# Side-chain swaps in a helical minibinder against an N-acetyltransferase domain

A phenylalanine on a strand of the target, an N-acetyltransferase domain-containing protein, meets both helices of a 94-residue minibinder. Around it lies a mixed surface of hydrophobic side chains, polar groups and accessible backbone.

Target sequence: MIVRRATVADLEQLAVLFDEYRQFYGASSNLKLSHQFLQQRFENHESVIFIHVKDEVITGFILLYLGFSSVACTTYYILDDVYVTPVYRRQGSAKQLIDTAIHFARHNNALRISLQTQNNNYQSHQLYEQMGFIKDNEFQTYHCFLK

Starting binder: YGGMTQAELEALERRLKRERAAIQEQLRPLLERLHAVKAERERYIAEGDDDDDNQRAQDELSRRIAALEAEIRALARPLNAVQTEIWDVQQARS

Here is the predicted structure of the unmutated complex.
């Protein structure tokens, strides 16, 4: 098992897994949309994606975006998505992906790596805290949906 | 990176880190200006007055914020590219 940076050559396999991820969070399957979304991220250099690979099969991924802190006048990374296919869960794949993301961000002098997770996802909370993430108690998130 | 010696990989990494630093030096003053403009806009919002002069000031500051964010986004692509290449070189050296 290995974690490596994804490239456009991984797009076809990764799109299938990204579509599964979207479905896990309640979206309907739309492989074309998933493929176009990822293709744009690769073509526009807008993201960093690491993949977990076992026997030439992508079993998980982590998607990072570059963020900017005007208060600190520097950059950080946003962990937008982490997903491991159900068959390969509980084998340390998510921890390996997150650890790689932290290592990548540290080596690029990021201020931090930040994420959001569901309030009732207690297993993910424990994993993130064990890996050094600290819960933010100072800010709230508000949304204005524009449909 | 196949075929590169450890010395060649070290030289490439140093060059890439210089490129990253140059982009970060361009980025820092944009972030400083963005912070200042956002703080000024927050002061108008905090006043709570909905008169036309207050709203006009907020609108102008919002336009300046959008322009600064566009400049920052233009630097994000080359910064992301160099950061990923540094990582690739570091993996090849380990």
């Amino acid at each position: 098992m290995i974690v490596r940076r994804a490239t456009v050559a991984d797009l076809e396999q990764l799109a299938v897994l990204f579509d599964e991820y979207r479905q896990f969070y309640g979206a309907s399957s739309n492989l074309k949309l998933s493929h176009q979304f990822l293709q744009q991220r690769f073509e526009n250099h807008e993201s960093v994606i690491f993949i977990h690979v076992k026997d030439e099969v992508i079993t998980g991924f982590i998607l990072l975006y570059l963020g900017f802190s005007s208060v600190a006048c520097t950059t950080y990374y946003i962990l937008d998505d982490v997903y491991v296919t159900p068959v390969y869960r509980r084998q340390g794949s998510a921890k390996q992906l997150i650890d790689t993301a932290i290592h990548f961000a540290r080596h690029n002098n990021a201020l931090r790596i930040s994420l959001q997770t569901q309030n009732n996802n207690y297993q993910s909370h424990q994993l993130y805290e064990q890996m050094g993430f600290i819960k933010d108690n100072e800010f709230q998130t508000y949304h204005c949906f524009l449909k | 990176y196949g075929g590169m010696t450890q010395a060649e990989l070290e030289a490439l990494e140093r060059r890439l880190k210089r490129e990253r630093a140059a982009i970060q030096e361009q980025l820092r003053p944009l972030l400083e200006r963005l912070h200042a403009v956002k703080a000024e806009r927050e002061r108008y919002i905090a006043e709570g007055d909905d008169d036309d002069d207050n709203q006009r000031a907020q609108d102008e500051l919002s336009r300046r914020i959008a322009a600064l964010e566009a400049e920052i986004r233009a630097l994000a692509r080359p910064l992301n590219a160099v950061q990923t290449e540094i990582w690739d070189v570091q993996q090849a050296r380990s």

At the start, binder residues Leu27, Leu31, Ile72 and Ala76 surround that phenylalanine, Phe68. Binder helix 1 also follows the target from Ser70 to Thr74, while helix 2 crosses the strands toward the target helix bearing Phe104, His107 and Asn108.

Every structure and binding outcome here is predicted, and none is measured. Each trial makes swaps in the parent, the best design so far, and they carry forward only if the variant outperforms it.

## The flanks of the site

R77I/Q90R performs on a par with the parent in silico and is not kept. Binder position 77 trades contact with target Asn44 for His45, while Arg90 rests against target His107 as the glutamine does. Both positions appear to tolerate some change in chemistry.

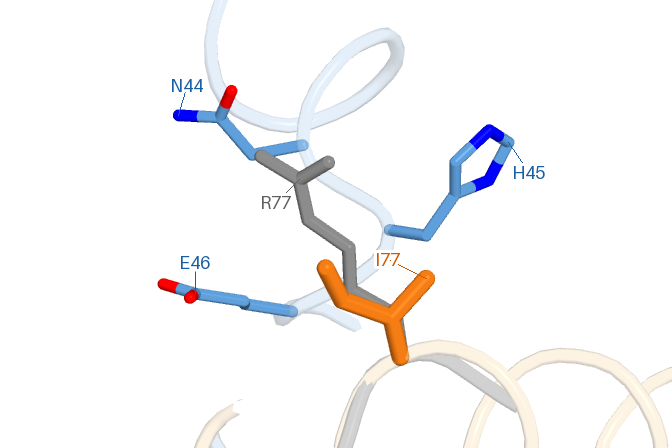
R77I, with the old side chain in gray, the new one in orange, and target Asn44, His45 and Glu46 in blue. Each close-up shows one of several predicted models, with close polar atoms joined by dashes; the discussion ignores those that don't recur across predictions.

K38H/L79R/D88L is a far poorer predicted binder, with no reliable placement on the target. In the parent, Lys38 grazes target Ser70, Leu79 lies against Leu66, and Asp88 forms a salt bridge with Arg5. Putting charge into a hydrophobic contact and removing an ion pair could each be costly.

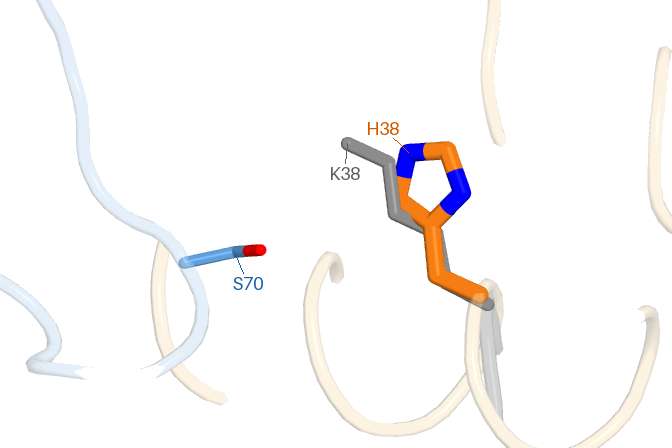
K38H beside target Ser70, with the variant overlaid on the parent's pose.

L34H/Q91H underperforms in silico, and its binding mode is uncertain. The parent's Leu34 touches target Ser70, whereas Gln91 has no stable partner. Losing the leucine is the likelier cause, although the swaps are not separated.

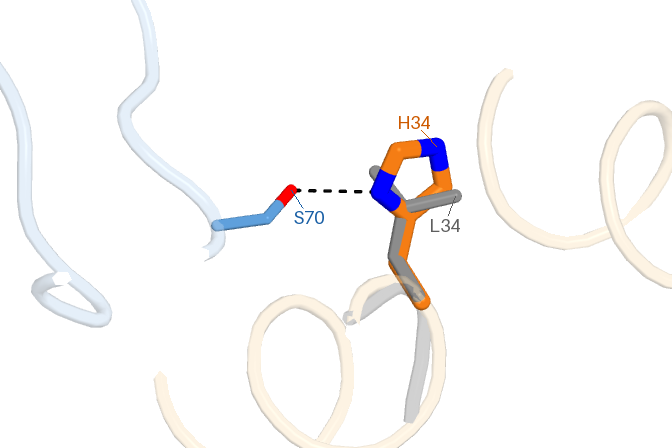
L34H near target Ser70.

## Helix 2 across the target's strands and helix

Q83L/T84W/W87L underperforms by a wide margin in silico and cannot be placed with confidence. In the parent, Gln83 hydrogen-bonds to target Tyr77, Thr84 meets Arg5, Val48 and Phe104, and Trp87 covers Arg5, Phe50, Thr100 and Phe104. Leucine can neither make that bond nor match the indole's area, and tryptophan may be too large for position 84.

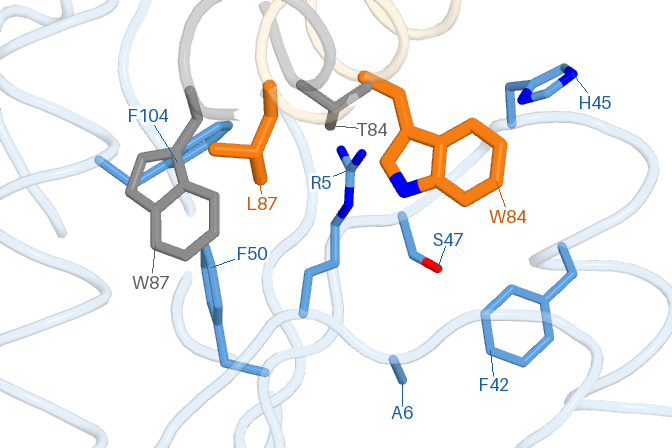
W87L and T84W among target residues including Arg5, Phe50 and Phe104.

L27I/Q83H/D88L gives a poorer predicted binder, whose contacts are unresolved. The swaps reshape a side chain touching target Phe68, replace a hydrogen-bond partner of Tyr77 and remove the charge that pairs with Arg5. Any of these could contribute.

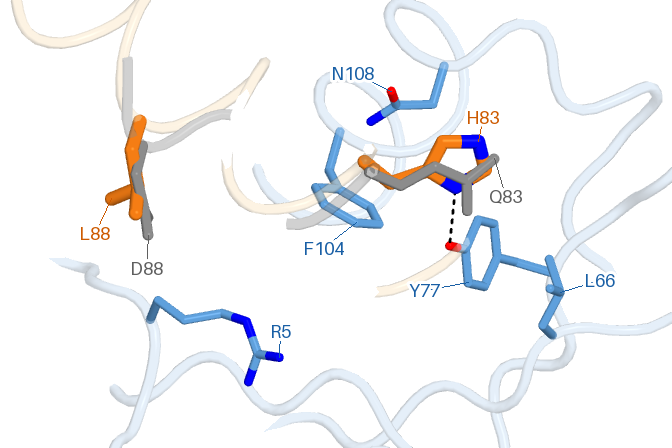
Q83H and D88L with target Arg5, Leu66, Tyr77, Phe104 and Asn108.

R20Q/E47A/Q83F roughly matches the parent in silico, so the parent stays. Binder position 20 loses its hydrogen bonds to target Asn108 and the His107 backbone, and position 47 makes no lasting contact either way. Phe83 gives up the bond to target Tyr77 but lies against Tyr77, Phe104 and Asn108, while binder Asn80 picks up a bond to that tyrosine. Gains and losses may cancel.

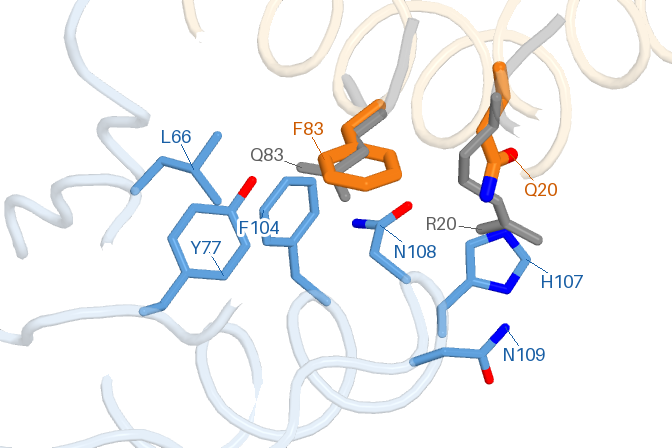
Q83F and R20Q with target residues including Tyr77, Phe104, His107 and Asn108.

R20L/N80K/D88Y is a much poorer predicted binder, lacking a dependable bound arrangement. All the replaced residues make polar links to the target: Arg20 to His107 and Asn108, Asn80 to the backbone of His45 and Ser47, and Asp88 to Arg5. A long lysine is unlikely to reproduce the backbone bonding of a compact amide.

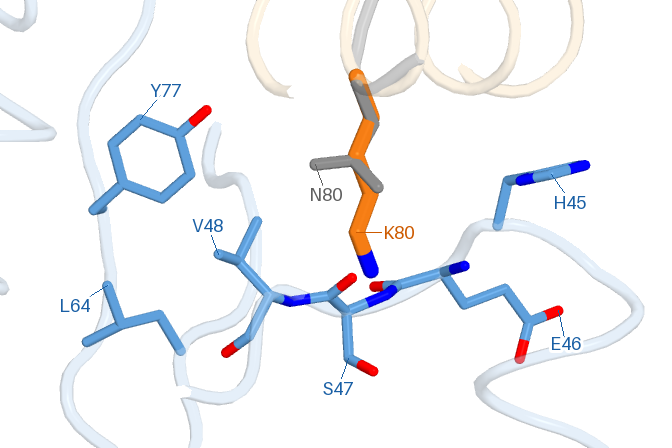
N80K overlaid on the parent's pose, near target His45, Ser47 and Tyr77.

R20F/I72V underperforms in silico, leaving the complex poorly defined. Phenylalanine cannot make the arginine's hydrogen bonds to target His107 and Asn108, and valine offers Phe68 less surface than isoleucine does. Either loss might account for the result.

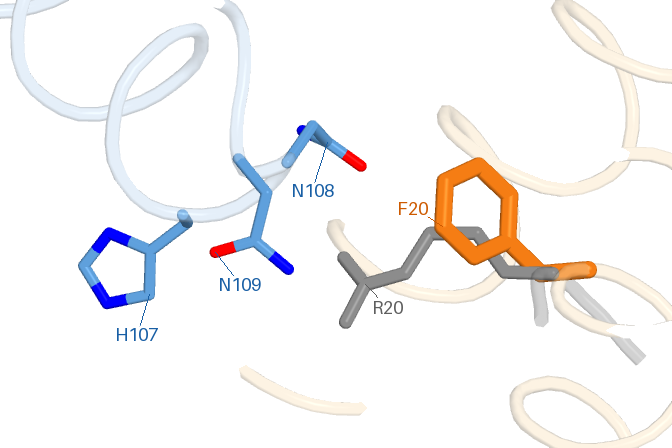
R20F beside target His107, Asn108 and Asn109.

Q83N/Q90R outperforms the parent in silico and replaces it. Binder Asn83 keeps the hydrogen bond to target Tyr77 and adds a backbone hydrogen bond with Asn108, while Asn80 also bonds to Tyr77. Arg90 remains against target His107. Since Q90R makes no net difference alongside R77I, the shorter amide at 83 is the likelier contributor, though it is never tested alone.

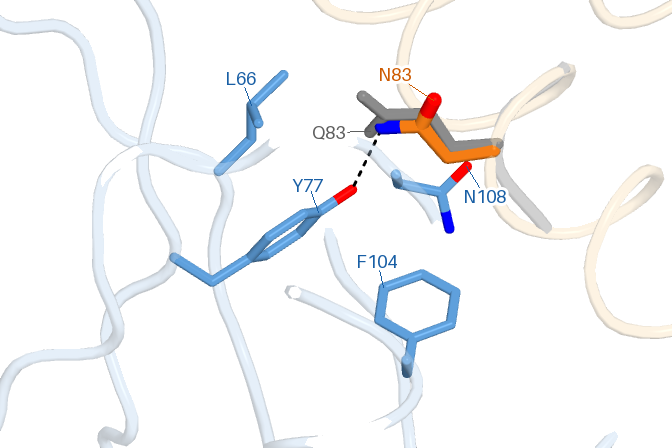
Q83N with target Leu66, Tyr77, Phe104 and Asn108.

## The target's Phe68 patch and Asn108 edge

L31F/A76M/T84I is a better predicted binder and becomes the parent. Where Leu31 touches target Ser70, Cys73 and Thr74, Phe31 spans Phe68, Cys73, Thr74 and Thr75. Met76 extends the alanine's contact with target Phe68 to Leu66 and Gly67, and Ile84 presents a more hydrophobic surface to Arg5, Val48 and Phe104. Together they plausibly fill the interface better, even though binder Leu27, Glu32 and His35 lose contacts.

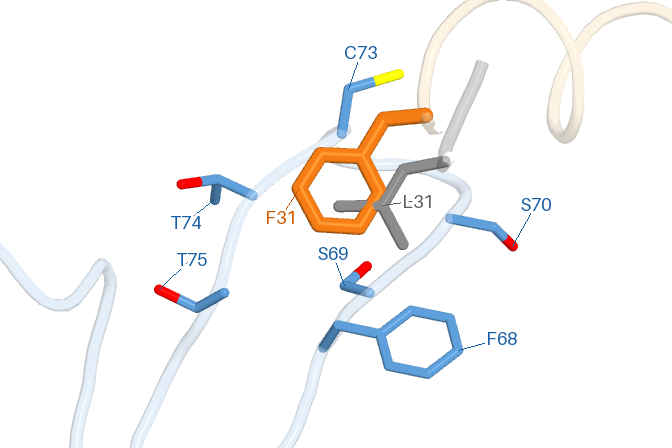
L31F beside target Phe68, Ser70, Cys73, Thr74 and Thr75.

R20Q/E60R/P78Q outperforms that parent in silico, and all three swaps carry forward. Gln20 keeps a hydrogen bond to target Asn108 but loses the one to His107, and binder His35 regains target Val71. Binder positions 60 and 78 have no persistent target contact before or after, so the contacts do not readily explain the gain. Removing a proline may stabilize helix 2.

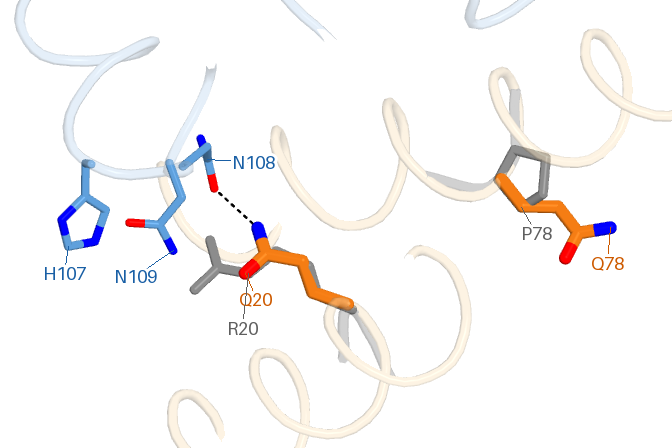
R20Q and P78Q, shown with target His107, Asn108 and Asn109.

F31Q/K38L/R90S yields a poorer predicted binder. Gln31 retains only target Phe68, Leu38 loses the lysine's glancing contact with Ser70, and Ser90 still meets His107. Binder Leu34 also leaves target Phe68 and Ser70. New contacts, including a hydrogen bond from binder His35 to Ser70, apparently fail to offset the reduced hydrophobic coverage.

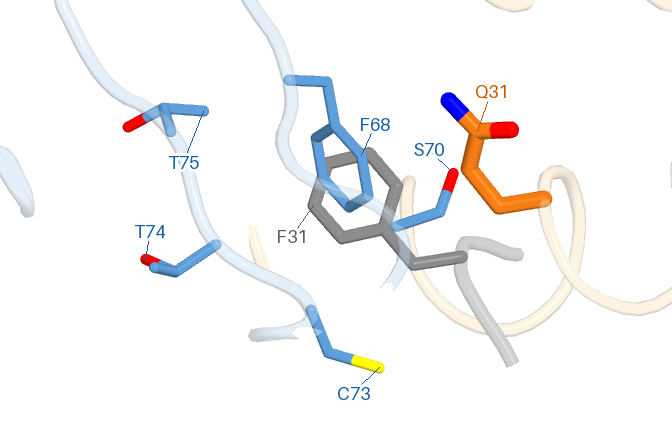
F31Q with target Phe68, Ser70, Cys73, Thr74 and Thr75.

## The hydrophobic surfaces around target Phe104 and Phe68

I72Y/N83M/I84W underperforms heavily in silico, and no trustworthy complex emerges. Methionine lacks the amide that bonds to target Tyr77, while bulky rings replace the isoleucines facing Phe68 and the Val48 and Phe104 surface. Crowding at position 84 would fit both trials that put tryptophan there, but neither isolates it.

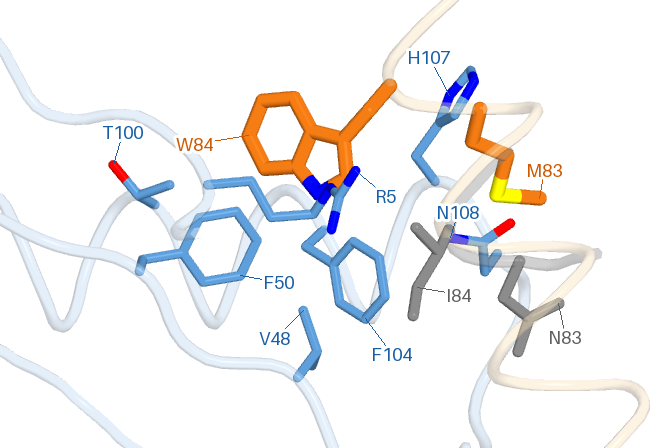
I84W and N83M overlaid on the parent's pose, near target Arg5, Val48, Phe104 and Asn108.

L79T/I86Q/W87V is a far poorer predicted binder whose position on the target is unclear. The parent's Trp87 spreads over target Phe50, Thr100, His103 and Phe104, a span valine is unlikely to cover. Threonine also offers target Leu66 less hydrophobic surface than leucine. Ile86 only brushes the target, so its swap may matter less.

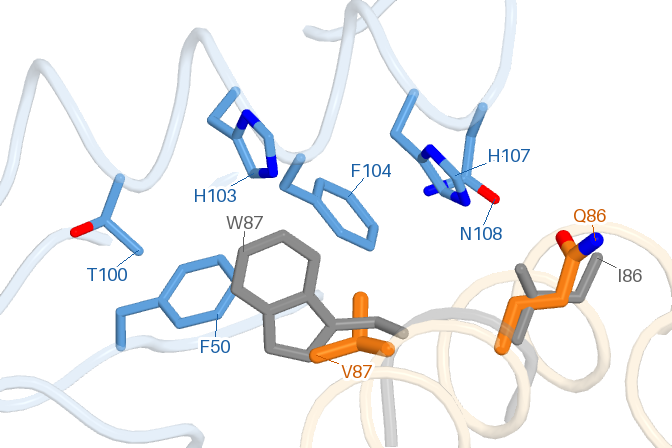
W87V and I86Q with target Phe50, Thr100, His103, Phe104, His107 and Asn108.

With F31S/M76I/N83Q, the design greatly underperforms in silico. Ser31 loses target Cys73 through Thr75, Ile76 no longer reaches Gly67, and Gln83 lacks the backbone bond with Asn108. Binder Gln20 and Leu34 lose contacts too. The variant thus gives up several interactions acquired in earlier trials, which probably explains the drop.

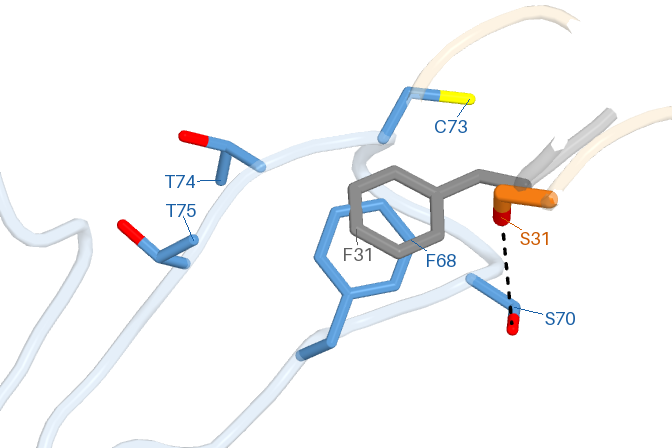
F31S near target Phe68, Ser70, Cys73, Thr74 and Thr75.

I72Y/R77T/W87L makes a much poorer predicted binder, without a well-defined binding mode. The parent's Arg77 now forms a salt bridge with target Glu46, which threonine cannot keep. Tyrosine beside target Phe68 and a smaller residue at binder position 87 both recur from other unfavorable combinations, so the cause cannot be assigned.

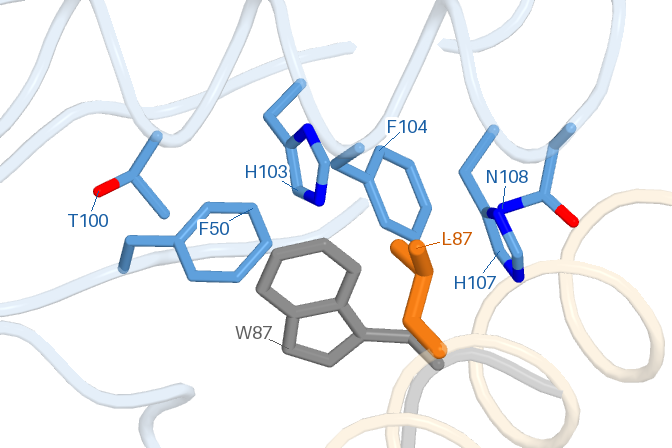
W87L overlaid on the parent's pose, with target Phe50, Thr100, His103 and Phe104.

## Polar contacts at target Tyr77 and Asn108

K38R/N83E underperforms sharply in silico. Glu83 preserves the hydrogen bonds to target Tyr77 and Asn108, so its contacts do not explain the decline, although a partly buried charge may carry a cost. Arg38 has no stable partner, and binder Leu34 and His35 lose their contacts with the target's Ser70 and Val71 loop.

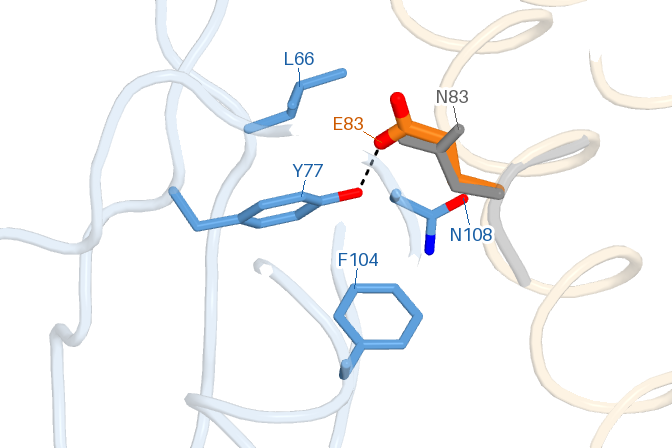
N83E among target Leu66, Tyr77, Phe104 and Asn108.

Q20F/E32V/I86V is a far poorer predicted binder. Phe20 merely skims target Asn108 instead of hydrogen-bonding to it, Val32 loses the glutamate's contact with Cys73, and Val86 stays marginal. Binder Phe31 also loses target Thr74 and Thr75, and Leu34 loses Phe68, suggesting that helix 1 sits less snugly.

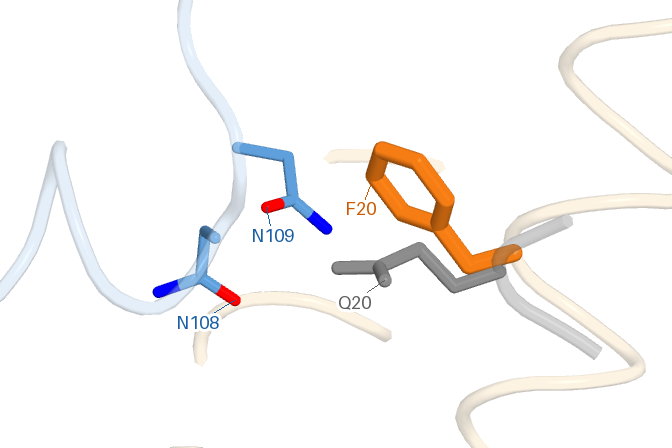
Q20F beside target Asn108 and Asn109.

## The interface as a whole

The best design is the one produced by the R20Q/E60R/P78Q trial, which also carries Q83N/Q90R and L31F/A76M/T84I. It far outperforms the starting design in silico, and its interface is modelled with confidence.

Final binder: YGGMTQAELEALERRLKREQAAIQEQLRPLFERLHAVKAERERYIAEGDDDDDNQRAQDRLSRRIAALEAEIRALMRQLNAVNIEIWDVRQARS

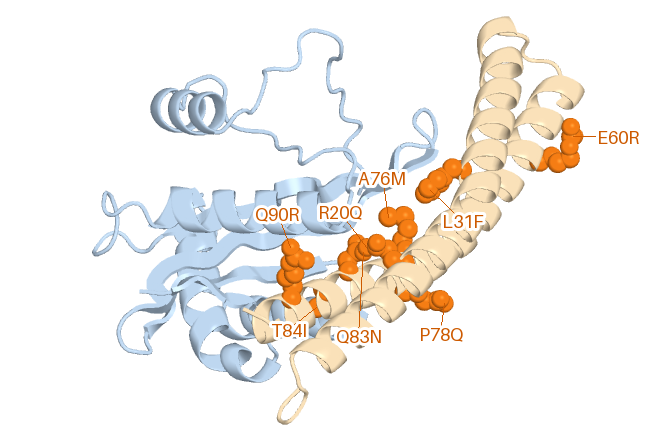
The final complex, with the target in pale blue, the binder in pale orange and side chains that differ from the start as orange spheres.

Because every trial combines swaps, preferences at single positions are inferences. The predictions favor broad hydrophobic coverage around target Phe68, supplied by an aromatic ring at binder position 31, methionine at 76 and aliphatic residues at 34 and 72, with Leu79 against target Leu66. Around target Phe104, they favor tryptophan at 87 and a medium-sized branched residue at 84.

Among polar contacts, they favor short, neutral amides at binder positions 80 and 83, which engage target Tyr77, Asn108 and the backbone of His45 and Ser47. They also favor a polar side chain at 20 and keeping Asp88 opposite target Arg5. The predictions disfavor combinations that put a small or polar residue at 31, shrink Trp87, place bulky rings at 20, 72 or 84, introduce charge at 79, 80 or 83, or remove the acid at 88.